# Substitutions in a nanobody against a Spirochaetales cupin

The nanobody covers a surface of strands and loops on a cupin from Spirochaetales. This patch is rich in glutamates, with scattered hydrophobic and basic side chains. The structures, like every gain or loss described here, are computational estimates rather than measurements.

Target sequence: MQEKVIDSEMHGFRDVFFSKGWRVAYADYNPLGNDIAAIHKIEKHLETEEVFYLLKGSVCLVTAGQGEAIGPLICHYLKEGTLYVVDKGEWHVGVFHPGSAVLIVENEAESLSNSYELCSKDRESLKKIFI

Starting nanobody: QVQLVETGGGLVQAGGSLRLSCAASGNTFNISIMGWYRQAPGKQRELVAAISTKGKTVYADSVQGRFTISRDNAKNAVYLQMNSLTPEDTAVYFCNAQPERRRHLGFYDDYWGQGTQVTVSS

Backbone model:
């Protein structure tokens, strides 16, 4: 049996455990990384899914379709007890409220990813749907 | 800290070829995925091609079959062979490197080069 302790002095995304084929990460609120004011990009993992599970607080998992370009931004506020699966090739970004945290499960291997830099119009759209 | 330097851009006629090179320097021991993005005037930056440390590749649909990405892990260098170029390939091309996520303790910030201009005339 292994025990993995989450470091309370660090914030944001961090890997907790690696196994062959999968890994577990922990992400909590970081005002410089995942606050609505800090969000500047959205990404997709081209060949792998990503699982999100709410641990505490409020987190919006934003999706924007599976096209080469982003589609409409949709905010999915995570519910307790519900497991969320981001599909391979699906544009997404997590937007955190203070005091929030999620558990993440994804592929352990190098993940081919695409990222899209949000312009002012996209950021304003995001602010309208985040609250 | 990692620095990325692109070379090989320039002006070429339609149907021509170019080879882009990018070398990483600095603390390169934790670099994972490397790739190329491009940005045409008035458009957002888009992925062109990416390659893993094990040689697995992905290409944008618009360049599939015409562009080839390759990588030299010993030199921390990535290359893009661009064949059958069209005016629609005109853009600034940026080298990109992603840090290894296994030891990431906070933010996921990629490393970006300054860009090299590719211009394809008709």
């Amino acid at each position: 049996m292994q025990e993995k302790v989450i470091d309370s002095e660090m914030h944001g995304f961090r890997d907790v455990f690696f196994s062959k084929g999968w890994r577990v990460a922990y992400a909590d609120y970081n005002p410089l990384g995942n606050d609505i004011a800090a969000i500047h990009k959205i990404e997709k993992h081209l060949e792998t899914e990503e699982v999100f599970y709410l641990l505490k607080g409020s987190v919006c998992l934003v999706t924007a379709g599976q096209g080469e370009a982003i589609g409409p931004l949709i905010c999915h506020y995570l519910k307790e007890g519900t497991l969320y699966v981001v599909d391979k090739g699906e544009w997404h970004v997590g937007v955190f409220h203070p005091g929030s945290a999620v558990l993440i499960v994804e592929n352990e291997a190098e993940s081919l990813s695409n990222s899209y830099e949000l312009c002012s119009k996209d950021r304003e759209s995001l602010k309208k749907i985040f609250i | 800290q990692v620095q990325l330097v692109e070379t090989g851009g320039g002006l070429v006629q339609a149907g021509g070829s170019l080879r882009l090179s990018c070398a990483a320097s600095g603390n390169t021991f934790n670099i994972s995925i490397m790739g190329w993005y491009r940005q045409a005037p008035g458009k957002q930056r888009e992925l062109v091609a990416a390659i893993s440390t094990k040689g697995k590749t992905v290409y944008a649909d618009s360049v599939q079959g015409r562009f080839t990405i390759s990588r030299d892990n010993a030199k921390n260098a990535v290359y893009l062979q661009m064949n059958s170029l069209t005016p629609e390939d005109t853009a600034v091309y940026f080298c990109n490197a992603q840090p290894e996520r296994r030891r990431h303790l906070g933010f996921y910030d990629d490393y970006w080069g300054q860009g090299t201009q590719v211009t394809v005339s008709s």

Numbering is sequential along each chain, not by an antibody scheme. Every substitution is in the binder and is made on the running best, initially the starting nanobody.

## Trial 1: p.Ser32Tyr/p.Val58Leu

Ser32 in CDR1 hydrogen-bonds to target Glu110, and Val58 in CDR2 rests against target Leu46 and Leu112. What happens when both grow?

Result: The pair is predicted to be deleterious. No reliable placement on the target emerges, so new contacts are unknown, but either larger side chain may crowd its site.

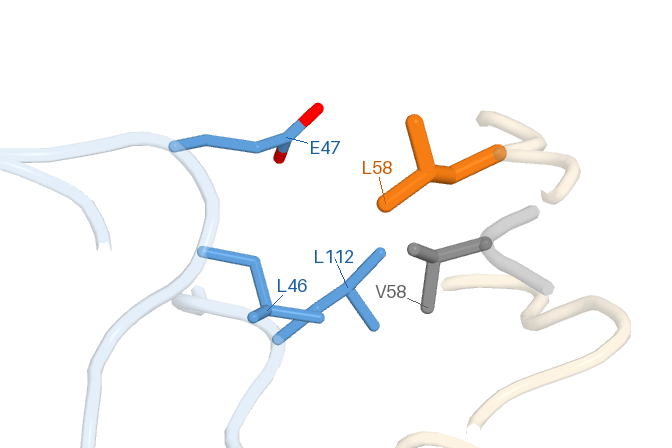
The p.Val58Leu site with target Leu46, Glu47 and Leu112, showing the old side chain in gray, the new in orange and target residues in blue. These views use one predicted model apiece and draw its polar contacts as dashes; the text follows the consensus of the predictions, so the two can differ.

## Trial 2: p.Arg101Val/p.Phe107Ser

In CDR3, Arg101 forms a salt bridge with target Glu106 and lies against Phe13 and the like-charged Arg23. Binder Phe107 covers target Asn30, Leu32 and Gly33. How do smaller residues fare?

Result: Predicted binding is weaker, and the binding mode is uncertain. Valine cannot form a salt bridge and serine offers little packing surface, so either could be responsible.

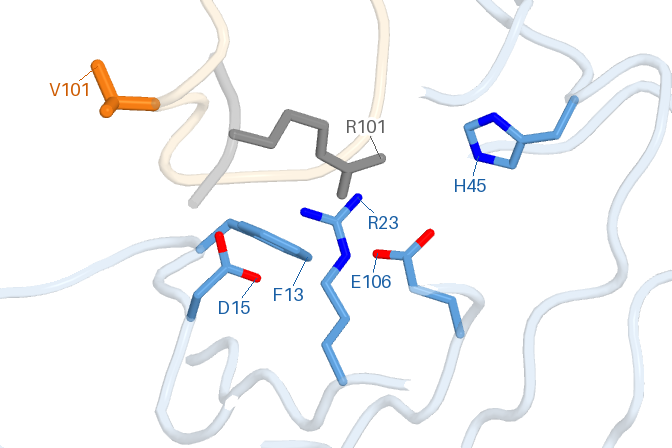
An overlay of p.Arg101Val on the earlier pose, near target Phe13, Arg23 and Glu106.

## Trial 3: p.Phe107Leu/p.Tyr108Arg

Beside Phe107, binder Tyr108 contacts target Phe13 and hydrogen-bonds through its backbone to target Lys41. What does replacing both rings do?

Result: The change is computed to be unfavorable, with no dependable pose. Aromatic packing may be missed, or arginine may be repelled by Lys41.

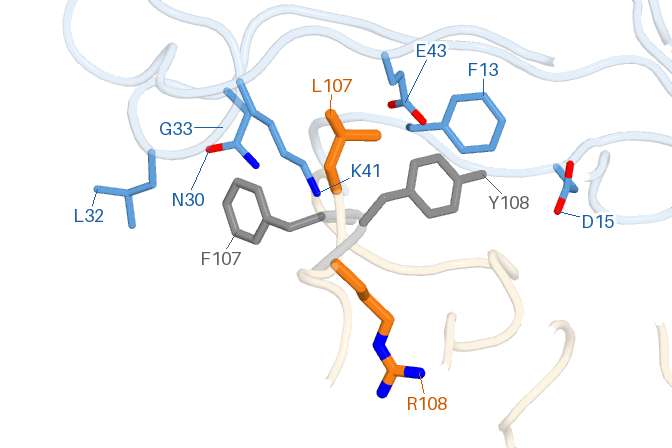
The p.Phe107Leu/p.Tyr108Arg sites with target Phe13, Asn30, Leu32, Gly33 and Lys41.

## Trial 4: p.Arg102Asn/p.Asp110Ser

Arg102 in CDR3 pairs with target Glu108, leans on Phe18 and makes a backbone hydrogen bond to Asp15. Binder Asp110 only grazes target Lys41. What follows from neutralizing both?

Result: The predicted effect is negative, and the complex is unresolved. Two charges disappear together, so the cost cannot be assigned to either.

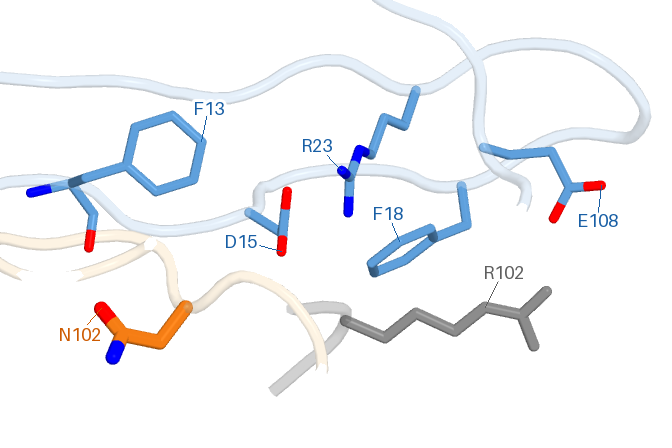
An overlay of p.Arg102Asn on the earlier pose, near target Asp15, Phe18 and Glu108.

## Trial 5: p.Ser32Arg/p.Phe107Arg

Ser32 meets target Glu110, while Phe107 lies on the uncharged patch around target Leu32. Does arginine suit these places?

Result: Predicted binding is reduced, and the nanobody has no convincing placement. Arginine may be too long for position 32 or too polar for 107.

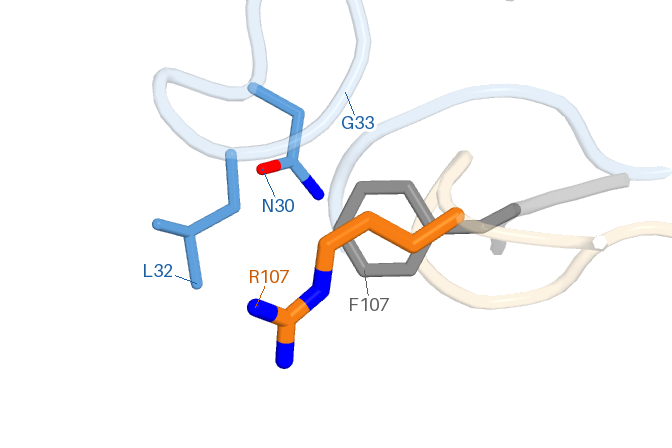
An overlay of p.Phe107Arg on the earlier pose, near target Asn30, Leu32 and Gly33.

## Trial 6: p.Ser32Lys/p.Ile33Thr

Next to Ser32 and its hydrogen bond, Ile33 nestles against target Glu110, Ser111 and Leu112. How do lysine and threonine compare?

Result: Together they are computed to be unfavorable, leaving the pose in doubt. Lysine's charge complements Glu110, but its length, or threonine's smaller hydrophobic surface, may outweigh that.

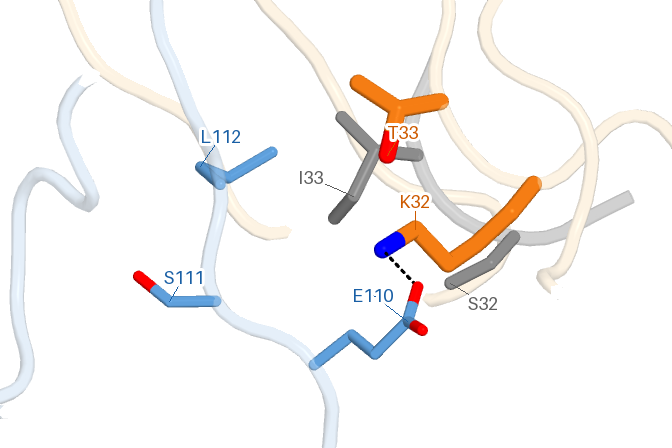
The p.Ser32Lys/p.Ile33Thr sites with target Glu110, Ser111 and Leu112.

## Trial 7: p.Ser52Asn/p.Tyr108Phe

Ser52 in CDR2 sits against target Glu110, and Tyr108 against target Phe13. What do two conservative substitutions do?

Result: They are predicted to be deleterious, with no trustworthy complex. Asparagine may crowd Glu110, though the original contacts offer no clear explanation.

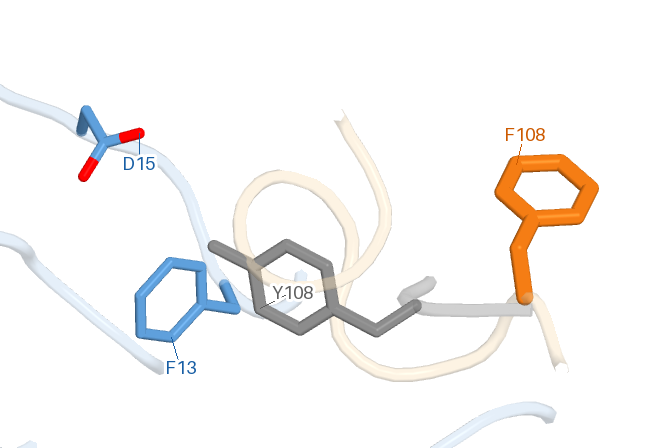
The p.Tyr108Phe site with target Phe13 and Asp15.

## Trial 8: p.Arg102Phe/p.Leu105Trp

Arg102 contacts target Asp15, Phe18 and Glu108, and nearby Leu105 touches target Met10. How does CDR3 respond to aromatics here?

Result: Predicted binding is weaker, and no pose stands out. The rings may be hard to accommodate, particularly phenylalanine among acidic neighbors.

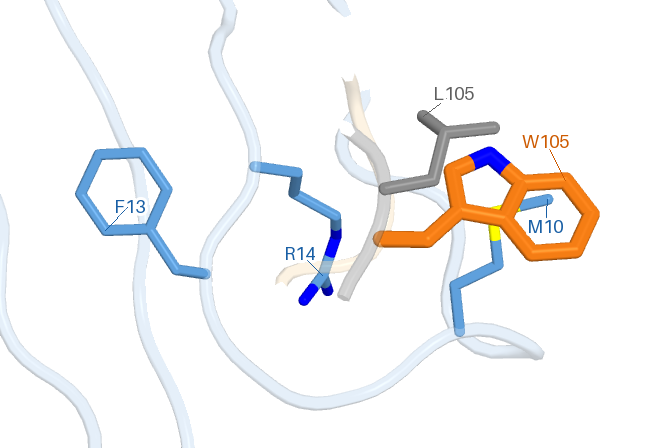
An overlay of p.Leu105Trp on the earlier pose, near target Met10, Phe13 and Arg14.

## Trial 9: p.Gln98Lys/p.His104Glu

In CDR3, Gln98 brushes target Ser111 and Ser113, and His104 brushes target Phe13 and Arg14. What does charge do at these positions?

Result: Predicted binding is greatly improved, and this variant becomes the running best. Lys98 lies along target Ser113 and hydrogen-bonds to Ser115, while Glu104 hardly reaches Phe13.

Other contacts shift too. Binder Asp109 now meets target His40, and Asp110 hydrogen-bonds to Ser115. Arg102 trades its Glu108 salt bridge and backbone bond to Asp15 for a salt bridge with Asp15, and framework Gln44 loses its hydrogen bond to target Tyr116. Lysine's long, amine-tipped chain plausibly helps anchor the serine-bearing strand, but neither substitution is tested alone.

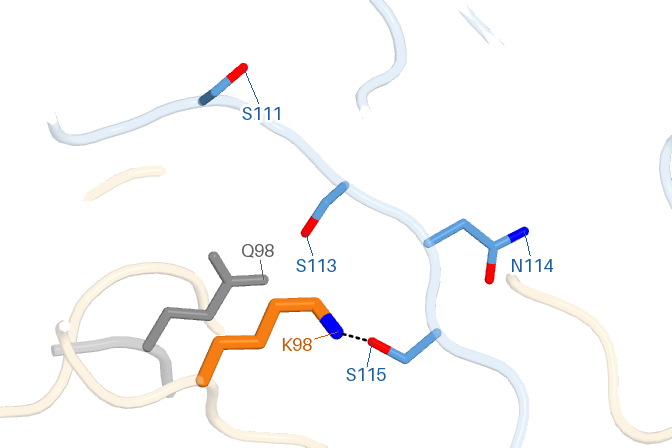
The p.Gln98Lys site with target Ser111, Ser113, Asn114 and Ser115.

## Trial 10: p.Lys56Pro/p.Gly106Leu

Lys56 in CDR2 forms a salt bridge with target Glu47 and rests on Leu112. Gly106 in CDR3 now just skims target Asn30. What do proline and leucine bring?

Result: The predicted effect is strongly negative, without a credible pose. Proline removes the charge, and both substitutions restrict the backbone, possibly reshaping the loops.

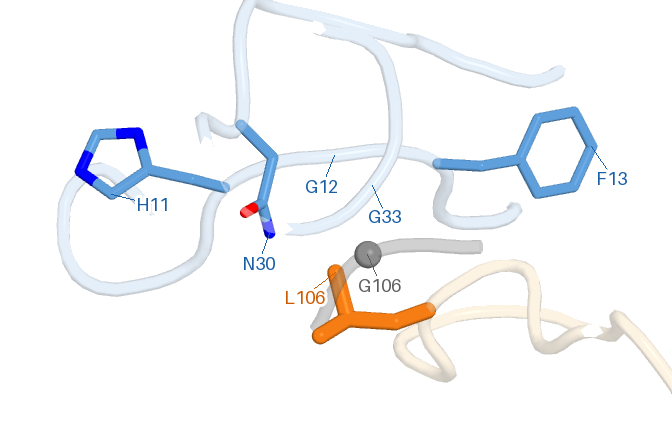
An overlay of p.Gly106Leu on the earlier pose, near target Phe13, Asn30 and Gly33.

## Trial 11: p.Ile33Trp/p.Arg101Gln

Ile33 lies along target residues 110 to 112. Arg101, still beside target Phe13 and Arg23, now pairs with both Glu50 and Glu106. How do tryptophan and glutamine fare?

Result: Predicted binding is much weaker, and the placement is unreliable. Tryptophan may be too bulky, and glutamine, like valine earlier, lacks a charge for the glutamates.

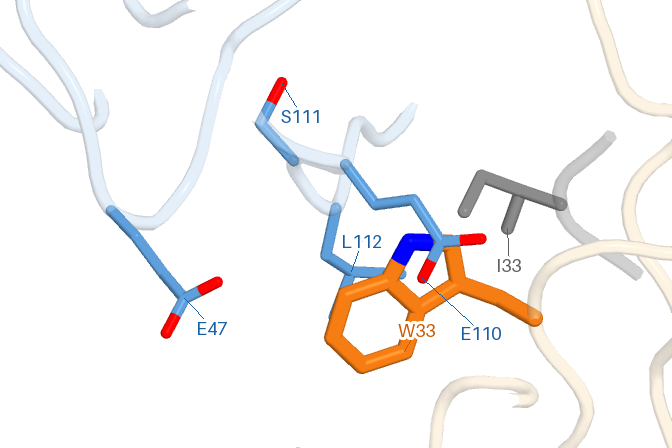
The p.Ile33Trp site with target Glu47, Glu110, Ser111 and Leu112.

## Trial 12: p.Gly106His/p.Asp110Tyr

Gly106 lightly touches target Asn30. Binder Asp110 forms a salt bridge with target Lys41 and a hydrogen bond with Ser115, close to the like-charged Glu117. What happens with rings at both positions?

Result: The pair is computed to be highly unfavorable, and the binding mode is undetermined. Tyrosine, like serine before it, cannot offset Lys41's charge, and histidine may hinder a turn that glycine allows.

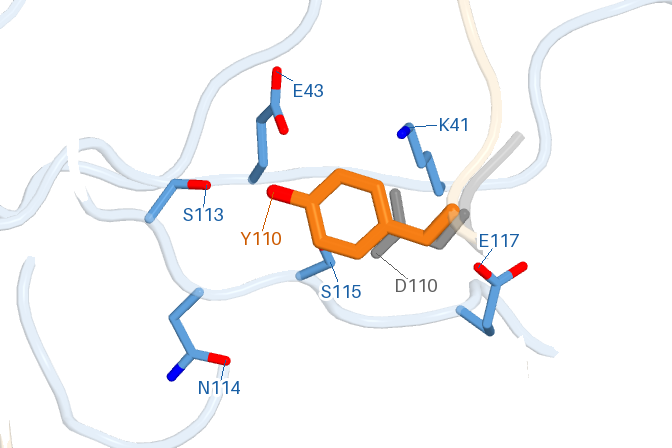
An overlay of p.Asp110Tyr on the earlier pose, near target Lys41, Ser115 and Glu117.

## Trial 13: p.Lys98Tyr/p.Phe107Ser

Lys98 engages target Ser113 and Ser115, while Phe107 rests on target Gly33. What is the effect of moving the aromatic bulk?

Result: Predicted binding is sharply reduced, with no well-defined complex. Tyrosine may not reproduce lysine's hydrogen bond, but p.Phe107Ser also appeared in an unfavorable pair, so the cause is ambiguous.

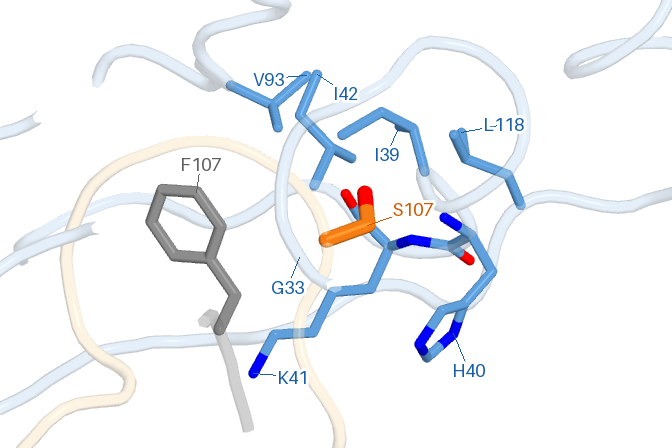
An overlay of p.Phe107Ser on the earlier pose, near target Gly33, His40 and Lys41.

## Trial 14: p.Lys54Glu/p.Gly106Leu

Lys54 in CDR2 makes only glancing contact with target Glu110, as Gly106 does with target Asn30. What do a charge reversal and added bulk do?

Result: They are predicted to be strongly deleterious, and the pose is again uncertain. The new glutamate may repel Glu110, or CDR3 may need glycine's flexibility.

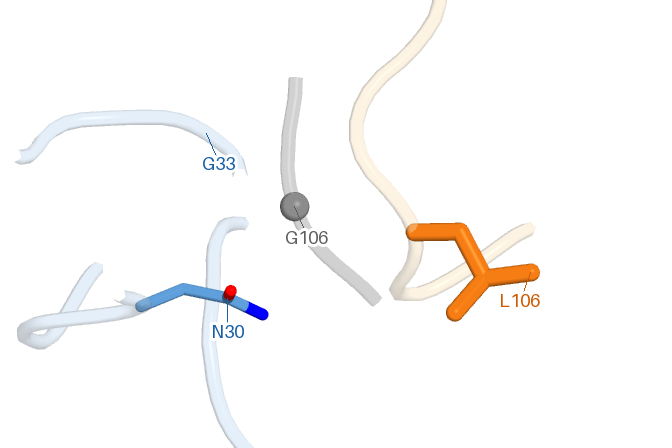
The p.Gly106Leu site with target Asn30 and Gly33.

## Trial 15: p.Lys56Arg/p.Arg102Ser

Lys56 contacts target Glu47 and Leu112. Arg102 pairs with target Asp15 but lies near the like-charged Arg23. What comes of enlarging one and shortening the other?

Result: The pair is predicted to be beneficial and is carried forward. Arg56 retains lysine's contacts and adds a hydrogen bond to the backbone of target Glu110, which suits its branched guanidinium tip. Ser102 scarcely touches target Phe13, and binder Phe107 loses its packing against Gly33. The added bond or relief from Arg23 repulsion could explain the gain. Arginine at 102 is evidently dispensable in this combination.

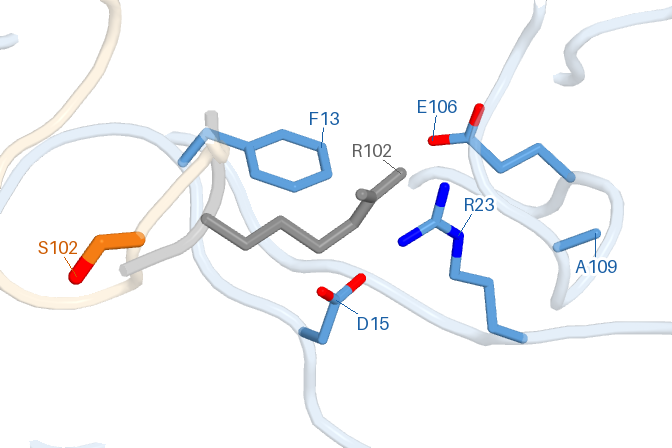
The p.Arg102Ser site with target Phe13, Asp15, Arg23 and Glu106.

## The final design

The overall best carries p.Lys56Arg/p.Gln98Lys/p.Arg102Ser/p.His104Glu. Its predicted binding is much stronger than the starting nanobody's, although confidence in the modelled interface is only moderate.

Final nanobody: QVQLVETGGGLVQAGGSLRLSCAASGNTFNISIMGWYRQAPGKQRELVAAISTKGRTVYADSVQGRFTISRDNAKNAVYLQMNSLTPEDTAVYFCNAKPERSRELGFYDDYWGQGTQVTVSS

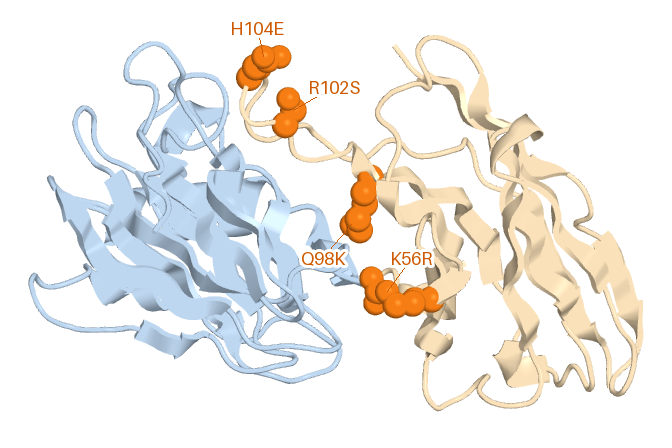
The final complex, with the target in pale blue, the binder in pale orange and side chains that differ from the start as orange spheres.

## What this target wants from a binder

The predictions favor close coverage of target residues 110 to 117. On the binder, that means small polar residues at 32, 52 and 53 around target Glu110, and compact hydrophobic residues at 33 and 58 against Leu112. Lys98 reaches target Ser115, and framework Tyr37, Gln44, Leu47 and Trp112 cover the rest of that strand.

They also favor well-placed charges: binder Arg56 for target Glu47, Arg101 for Glu106 and Asp110 for Lys41. Position 102 can be a small serine, and Glu104 rests on target Met10 in the final model.

The predictions argue against bulk at binder positions 32 and 33, neutralizing Arg101 or Asp110, and replacing Gly106, Phe107 or Tyr108, although Phe107 ends without clear target contacts. Because every substitution is tested in a pair, these position-by-position preferences remain inferences.